Scientist: The target is a sulfurtransferase TusA family protein from Reinekea.

Target sequence: MSVHQNHTEQESRLRIDTKTMRCPMPLLKLKMALSQCQVGTCIELEATDAGSKKDIPAYIELTKHRLVEQRDADGVYTFCIIKGE

Starting minibinder: STIIVLANFKGKDITVIITFKEPISPDADLEAYIFDNGALVVVIDGVAYAFEVPEGAPPEIHFEAEKQGVEVTEKEKALLKKNYPPHEAEVKNQ

Folding the sequences together gives this model.
């Protein structure tokens, strides 16, 4: 079921909105999503807790996943992660 | 099962009572961490559950654990504690 969704045009992308959550919830949500998707999936996560700028990159460094983009726009931090092995 | 967490949050002693729909082994390894931002993380046999304690919380708070837990490794737990040094809280299986 989709309305107007980017996923119909970008088959391997998942979006996770954690803008209402405090750390470490965004990281835990990210880990849950990575466990449930296939290798090569791109996860786009949004957060507003500044702690995510430290804990998400540090977590990805412990894994085979790849952090391919990190943006900060008006207090919204966006992370794009590719699921690895 | 009922998990009881005794924590100090911003100088106030609070009791957090968490109800799980599934039974929890009396032999389960239990850890609890309270962060300055009000996040409370309870780890049961390596599975993390997170809750948000509001500013000005009453001395006794009740949660129901409706969300699935997230398995965490020792390195991942160390990472969370390093980035946000928590206070370790006392946790008991009711």

All structures here are computed models, and every binding outcome is a prediction drawn from them rather than a measurement.

The first trial edits the binder with N37→Y, V70→Y and E76→D. Loop residue N37 hydrogen-bonds to the target's R22 and C23, loop residue V70 rests on its L28, K31 and M32, and helical E76 lies against its K31 and Y59, forming a salt bridge with K31.

Colleague: The calculation strongly disfavors this, and no reliable pose emerges. Added bulk or a shorter acid could be responsible, but the edits can't be separated. The starting design remains the baseline.

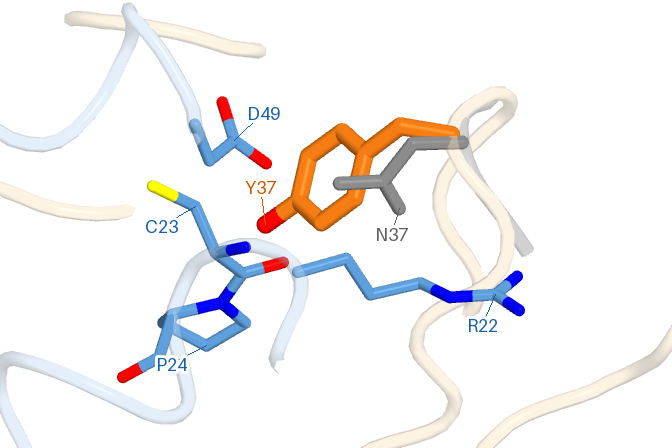
N37→Y near target R22, C23, P24 and D49, overlaid on the earlier pose, with the old side chain gray, the new orange and target residues blue. In every panel, a dashed line is a polar contact in that particular model; the description keeps to bonds found in a majority of the models.

Scientist: What about A39→E with L79→Y? Strand residue A39 touches target R22, while helical L79 sits against target A58, Y59 and L62.

Colleague: Strongly disfavored, again without a trustworthy complex. A charge and a large ring may fit poorly where nonpolar side chains sat.

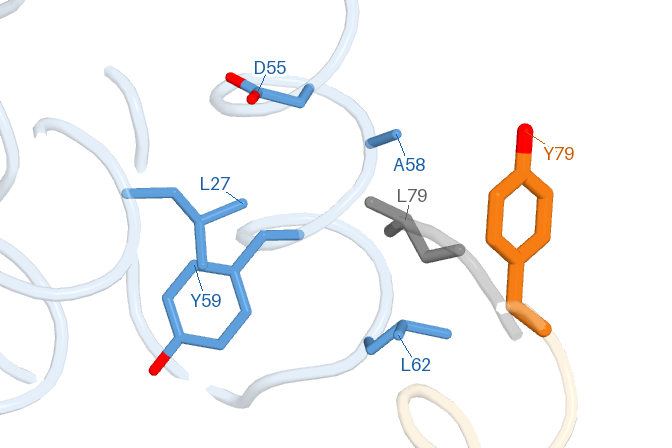
L79→Y overlaid on the earlier pose, near target D55, A58, Y59 and L62.

Scientist: Next come G38→D and E76→L. G38, on a strand, only grazes target R22, and E76 pairs with target K31.

Colleague: The pair is heavily disfavored, and its placement is uncertain. Leucine cannot form a salt bridge, though replacing glycine might also strain the strand.

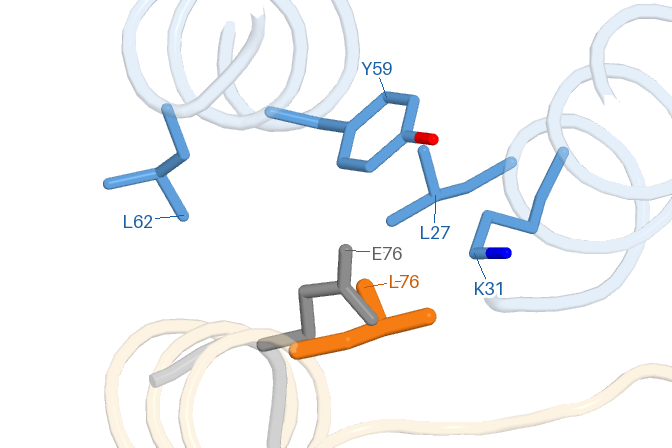
E76→L near target K31, Y59 and L62.

Scientist: How do N37→D, Q68→V and V70→Y fare? N37 bonds to target R22 and C23, loop residue Q68 brushes target M32 and Q36, and V70 covers target L28, K31 and M32.

Colleague: They are disfavored, and the binder docks differently. D37 forms a salt bridge with target K29, V68 skims target S35, and Y70 keeps valine's partners. Losing the bonds at 37 may let the pose shift.

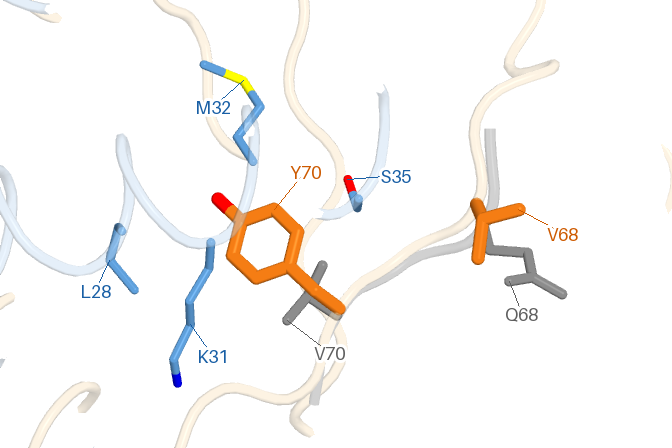
V70→Y and Q68→V near target L28, K31, M32 and S35, with the old binder overlaid on the new pose.

Scientist: And E52→A with E76→Q? Strand residue E52 makes a salt bridge and a backbone hydrogen bond with target R22, and E76 bridges to target K31.

Colleague: The calculation goes sharply against them and finds no dependable pose. Both acids are neutralized, which probably matters opposite two positive side chains.

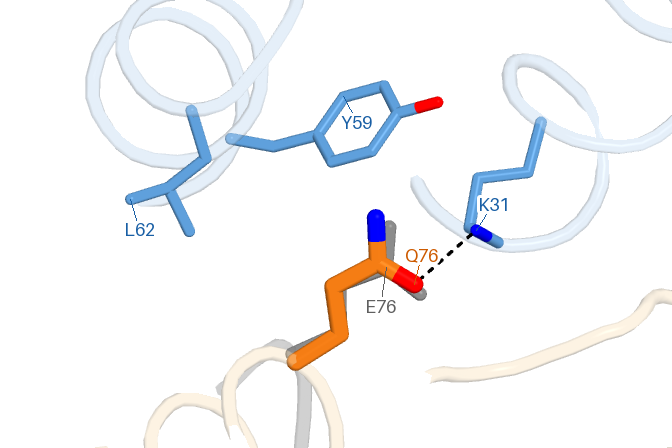
E76→Q near target K31, Y59 and L62.

Scientist: Take N37→V and Y84→H. N37 bonds to target R22 and C23. Helical Y84 lies on target C23, G51 and D55, hydrogen-bonding to the G51 backbone.

Colleague: This trial is disfavored. V37 keeps only its backbone bond to R22, and binder A39 loses contact with that arginine. H84 keeps tyrosine's neighbors but bonds to D55 instead of G51. The lost bonds to the target's backbone may be the cost.

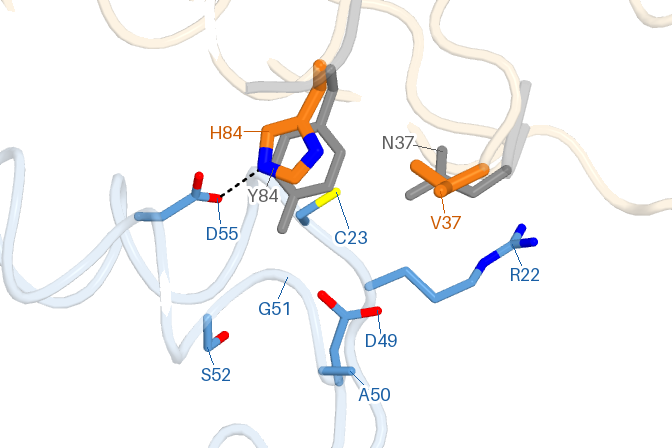
Y84→H and N37→V near target R22, C23, G51 and D55.

Scientist: Now D36→E and V53→I, both in loops. D36 has no lasting target contact, and V53 bonds through its backbone to target R22.

Colleague: The calculation favors these, so they enter the baseline. E36 stays clear of the target, and I53 keeps the bond. Binder E52 gains contact with target M25, while binder A39 slips off R22. The loops may settle differently, but the contacts give no clear explanation.

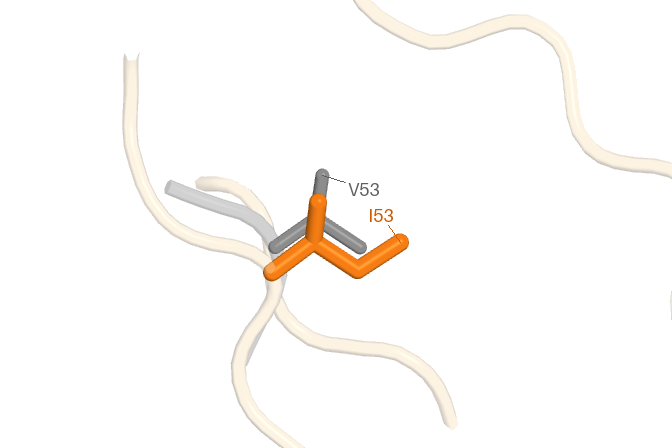
V53→I, with no target residue close enough to draw.

Scientist: What happens with F35→Y and L79→Q? Strand residue F35 touches target P24, and L79 now rests on target D55, A58, Y59 and L62.

Colleague: They are strongly disfavored. Y35 still meets P24, but Q79 barely reaches D55 and A58. Binder V70 and L80 also lose target L28 and L27, respectively. A polar amide probably suits this largely nonpolar patch less well than leucine.

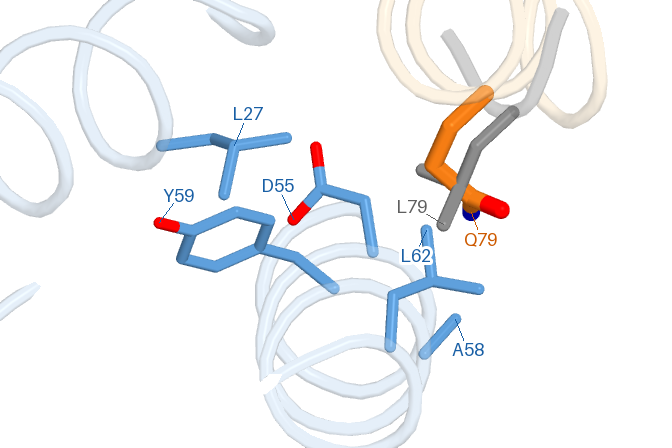
L79→Q near target D55, A58, Y59 and L62.

Scientist: Then A39→V and H87→T. A39 now just brushes target C23 and P24, and loop residue H87 makes no steady target contact.

Colleague: Favored, and both are carried forward. V39 nestles against target R22, P24 and M25, while T87 stays out of contact. Valine plausibly fills space that alanine left open, although it isn't tried alone.

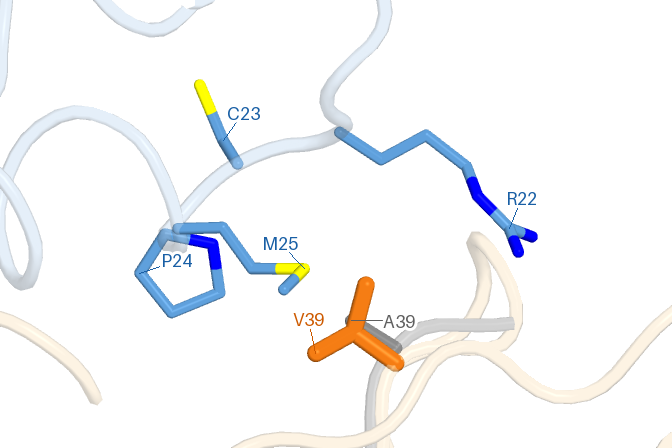
A39→V near target R22, C23, P24 and M25.

Scientist: Consider I53→M with E76→R. I53 has its backbone bond to target R22, and E76 its salt bridge to target K31.

Colleague: The result is heavily disfavored, with no credible pose. Arginine would put a positive charge beside K31, a likely source of repulsion, though methionine may contribute.

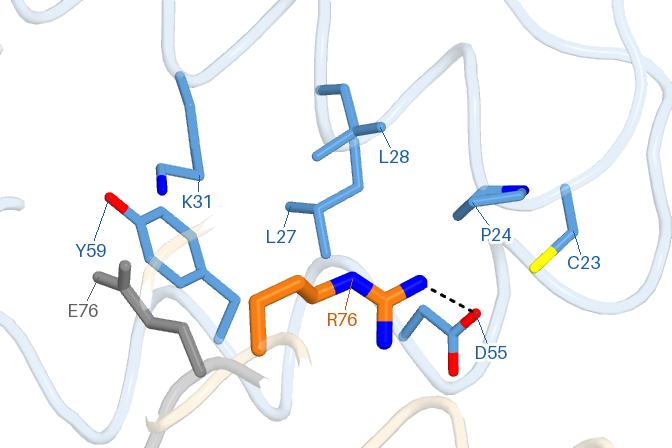
E76→R near target L27, L28, K31 and Y59.

Scientist: What of N37→I and E71→D? N37 bonds to target R22 and C23, and loop residue E71 uses its backbone to bond to target K31.

Colleague: These are strongly disfavored. Both keep their own backbone bonds, I37 leans on R22, and binder N83 gains a hydrogen bond to target D55. The bond to C23 disappears, as with aspartate and valine, which suggests the asparagine amide matters. That may not explain so large a drop.

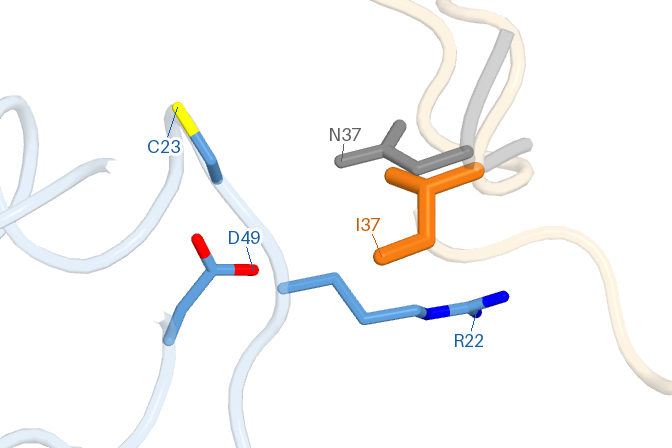
N37→I near target R22, C23 and D49.

Scientist: Next are E52→W and E76→W. E52 contacts target R22 and M25, and E76 contacts target K31 and Y59.

Colleague: The calculation strongly disfavors them and cannot place the binder confidently. Two salt bridges are traded for bulky rings that probably crowd the interface.

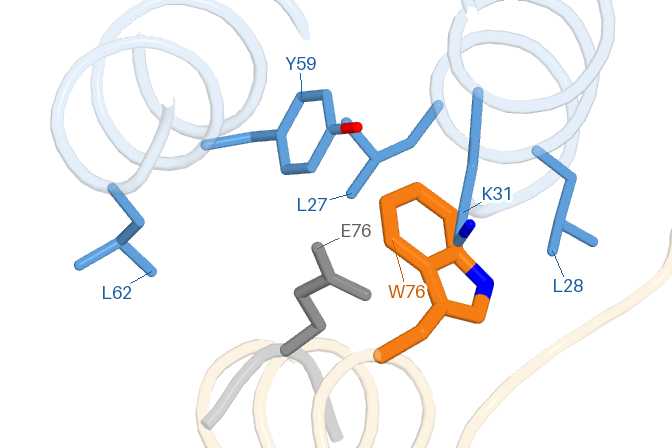
E76→W near target L28, K31, Y59 and L62.

Scientist: How about V39→L, E52→P and Y84→D? V39 touches target R22, P24 and M25, and E52 pairs with R22. Y84 covers target C23 and P24 and bonds to its G51 and D55.

Colleague: Sharply disfavored, with no convincing complex. Proline could disrupt the strand, aspartate could repel D55, and leucine could be too large.

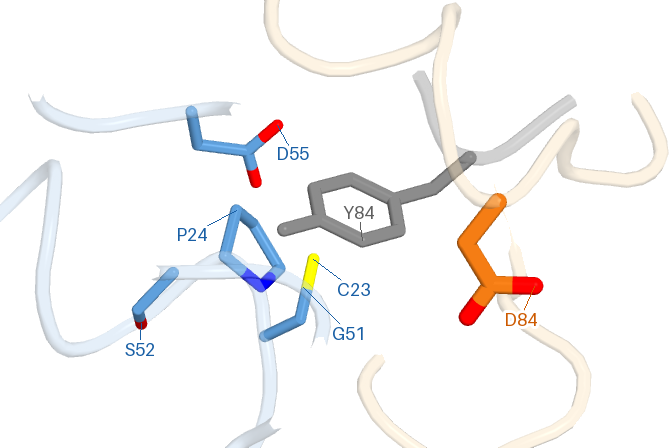
Y84→D near target C23, P24, G51 and D55.

Scientist: Now F9→D, P85→K and K92→R. F9 and K92 are on strands, P85 is in a loop, and none steadily touches the target.

Colleague: This set is favored and joins the baseline. The new residues make no steady contacts either. Binder K10 comes near the like-charged target R22, while binder V39 and L80 lose target M25 and L27, respectively. None of that explains the gain.

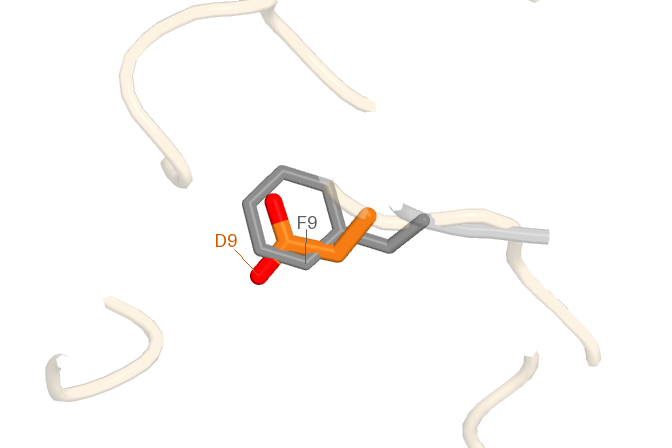
F9→D, with no target residue close enough to draw.

Scientist: And the loop edits G69→F and V72→H? G69 grazes target M32, and V72 grazes target L28 and K31.

Colleague: They are heavily disfavored. F69 lands on target L28 and K29, and H72 hydrogen-bonds to K31, but binder V41 loses target P24 and binder E76 no longer packs against K31. The added bulk seems to displace existing contacts.

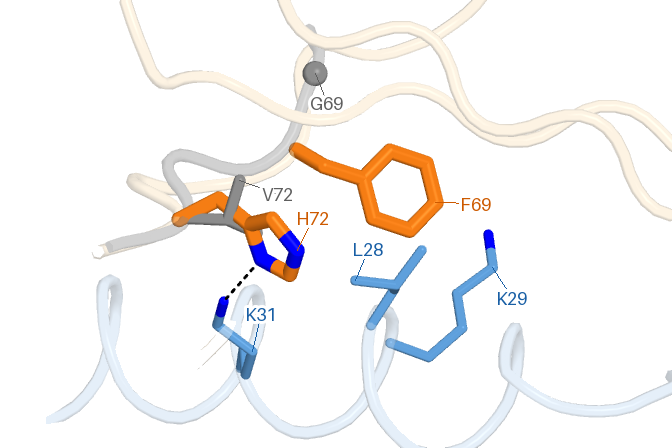
G69→F and V72→H near target L28, K29 and K31.

Scientist: What about V70→I with E76→I? V70 sits on target L28, K31 and M32, and E76 on target K31 and Y59.

Colleague: The calculation strongly disfavors the pair. Each isoleucine keeps those neighbors, but the salt bridge is gone and binder V41 leaves target P24. Packing alone apparently cannot replace the charge at 76.

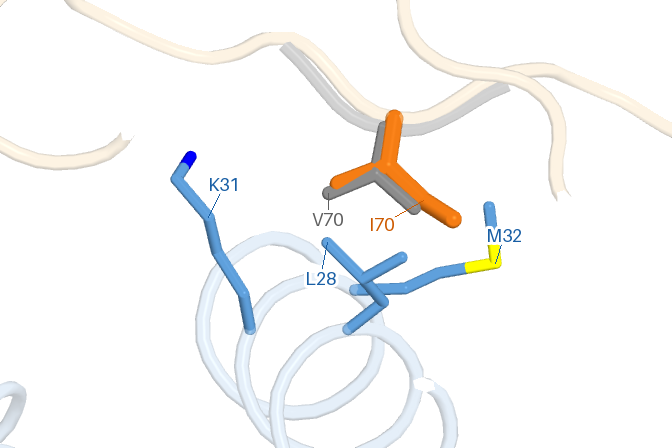
V70→I near target L28, K31 and M32.

Scientist: Take Y33→F and V39→I, both on strands. Y33 has no stable target contact, and V39 touches target R22 and P24.

Colleague: That is disfavored. F33 remains out of contact and I39 adds target M25. Binder K10 moves away from target R22, but binder E52 loses its bond to the R22 backbone. The extra methyl may nudge that loop, or the missing hydroxyl may affect the binder's fold.

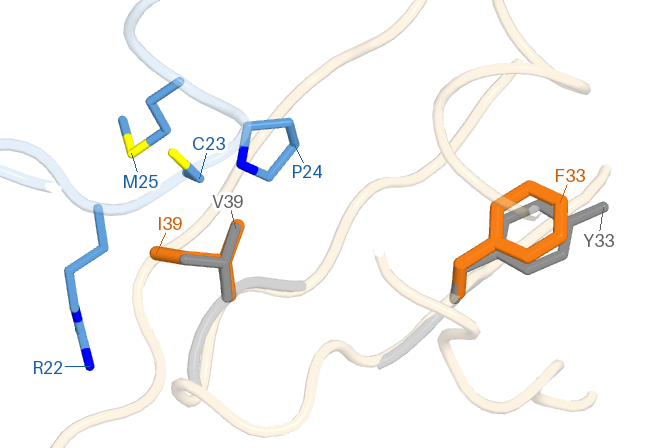
V39→I and Y33→F near target R22, C23, P24 and M25.

Scientist: How do K75→Q and E76→H fare? On the binder's helix, K75 barely reaches target L62, and E76 bridges to target K31.

Colleague: They are strongly disfavored, leaving no reliable pose. Histidine lacks the negative charge, which again seems the likelier problem.

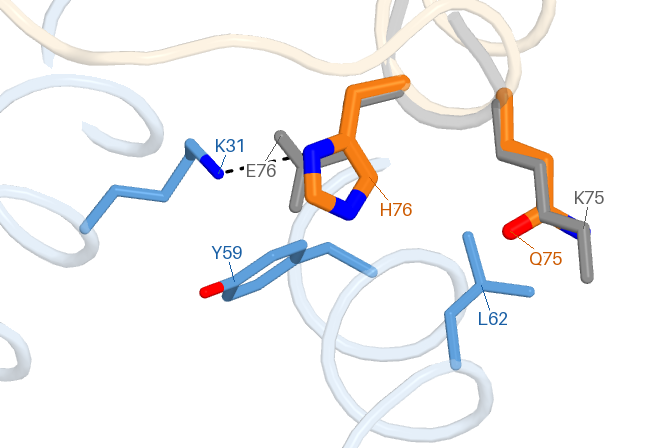
E76→H and K75→Q near target K31, Y59 and L62.

Scientist: Which design comes out best overall?

Colleague: The baseline carrying F9→D, D36→E, A39→V, V53→I, P85→K, H87→T and K92→R. The calculation strongly favors it over the start and models its interface confidently.

Final sequence: STIIVLANDKGKDITVIITFKEPISPDADLEAYIFENGVLVVVIDGVAYAFEIPEGAPPEIHFEAEKQGVEVTEKEKALLKKNYKPTEAEVRNQ

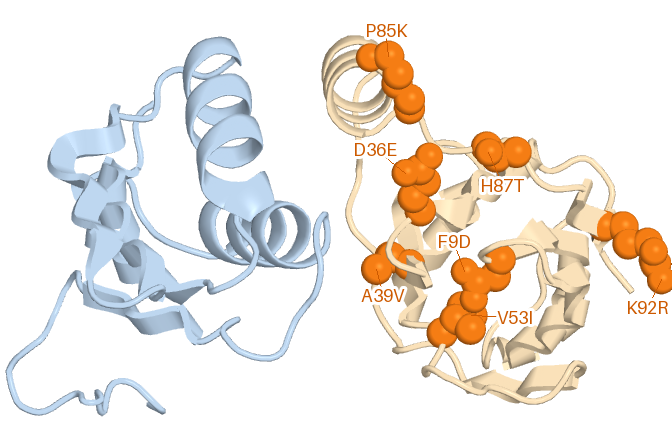
The final complex, with the target pale blue, the binder pale orange and side chains that differ from the start as orange spheres.

Scientist: So what does this target want from a binder?

Colleague: The predictions favor long acids at binder positions 52 and 76, opposite target R22 and K31. They favor asparagine at 37, bonding to the target's C23 backbone, and tyrosine at 84, bonding to its G51 and D55. The binder's backbone adds bonds to R22 from 37 and 53, and to K31 from 71.

Nonpolar side chains do most of the rest: binder F35, V39, V41 and L80 around target P24, V70 on target L28 and M32, and L79 on target A58 and Y59.

The predictions argue against removing either acid, shortening or reversing the one at 76, making 79 polar, enlarging 39 beyond valine, or adding bulk at 69, 70 and 72. Since edits always come in groups, each single-position preference is an inference.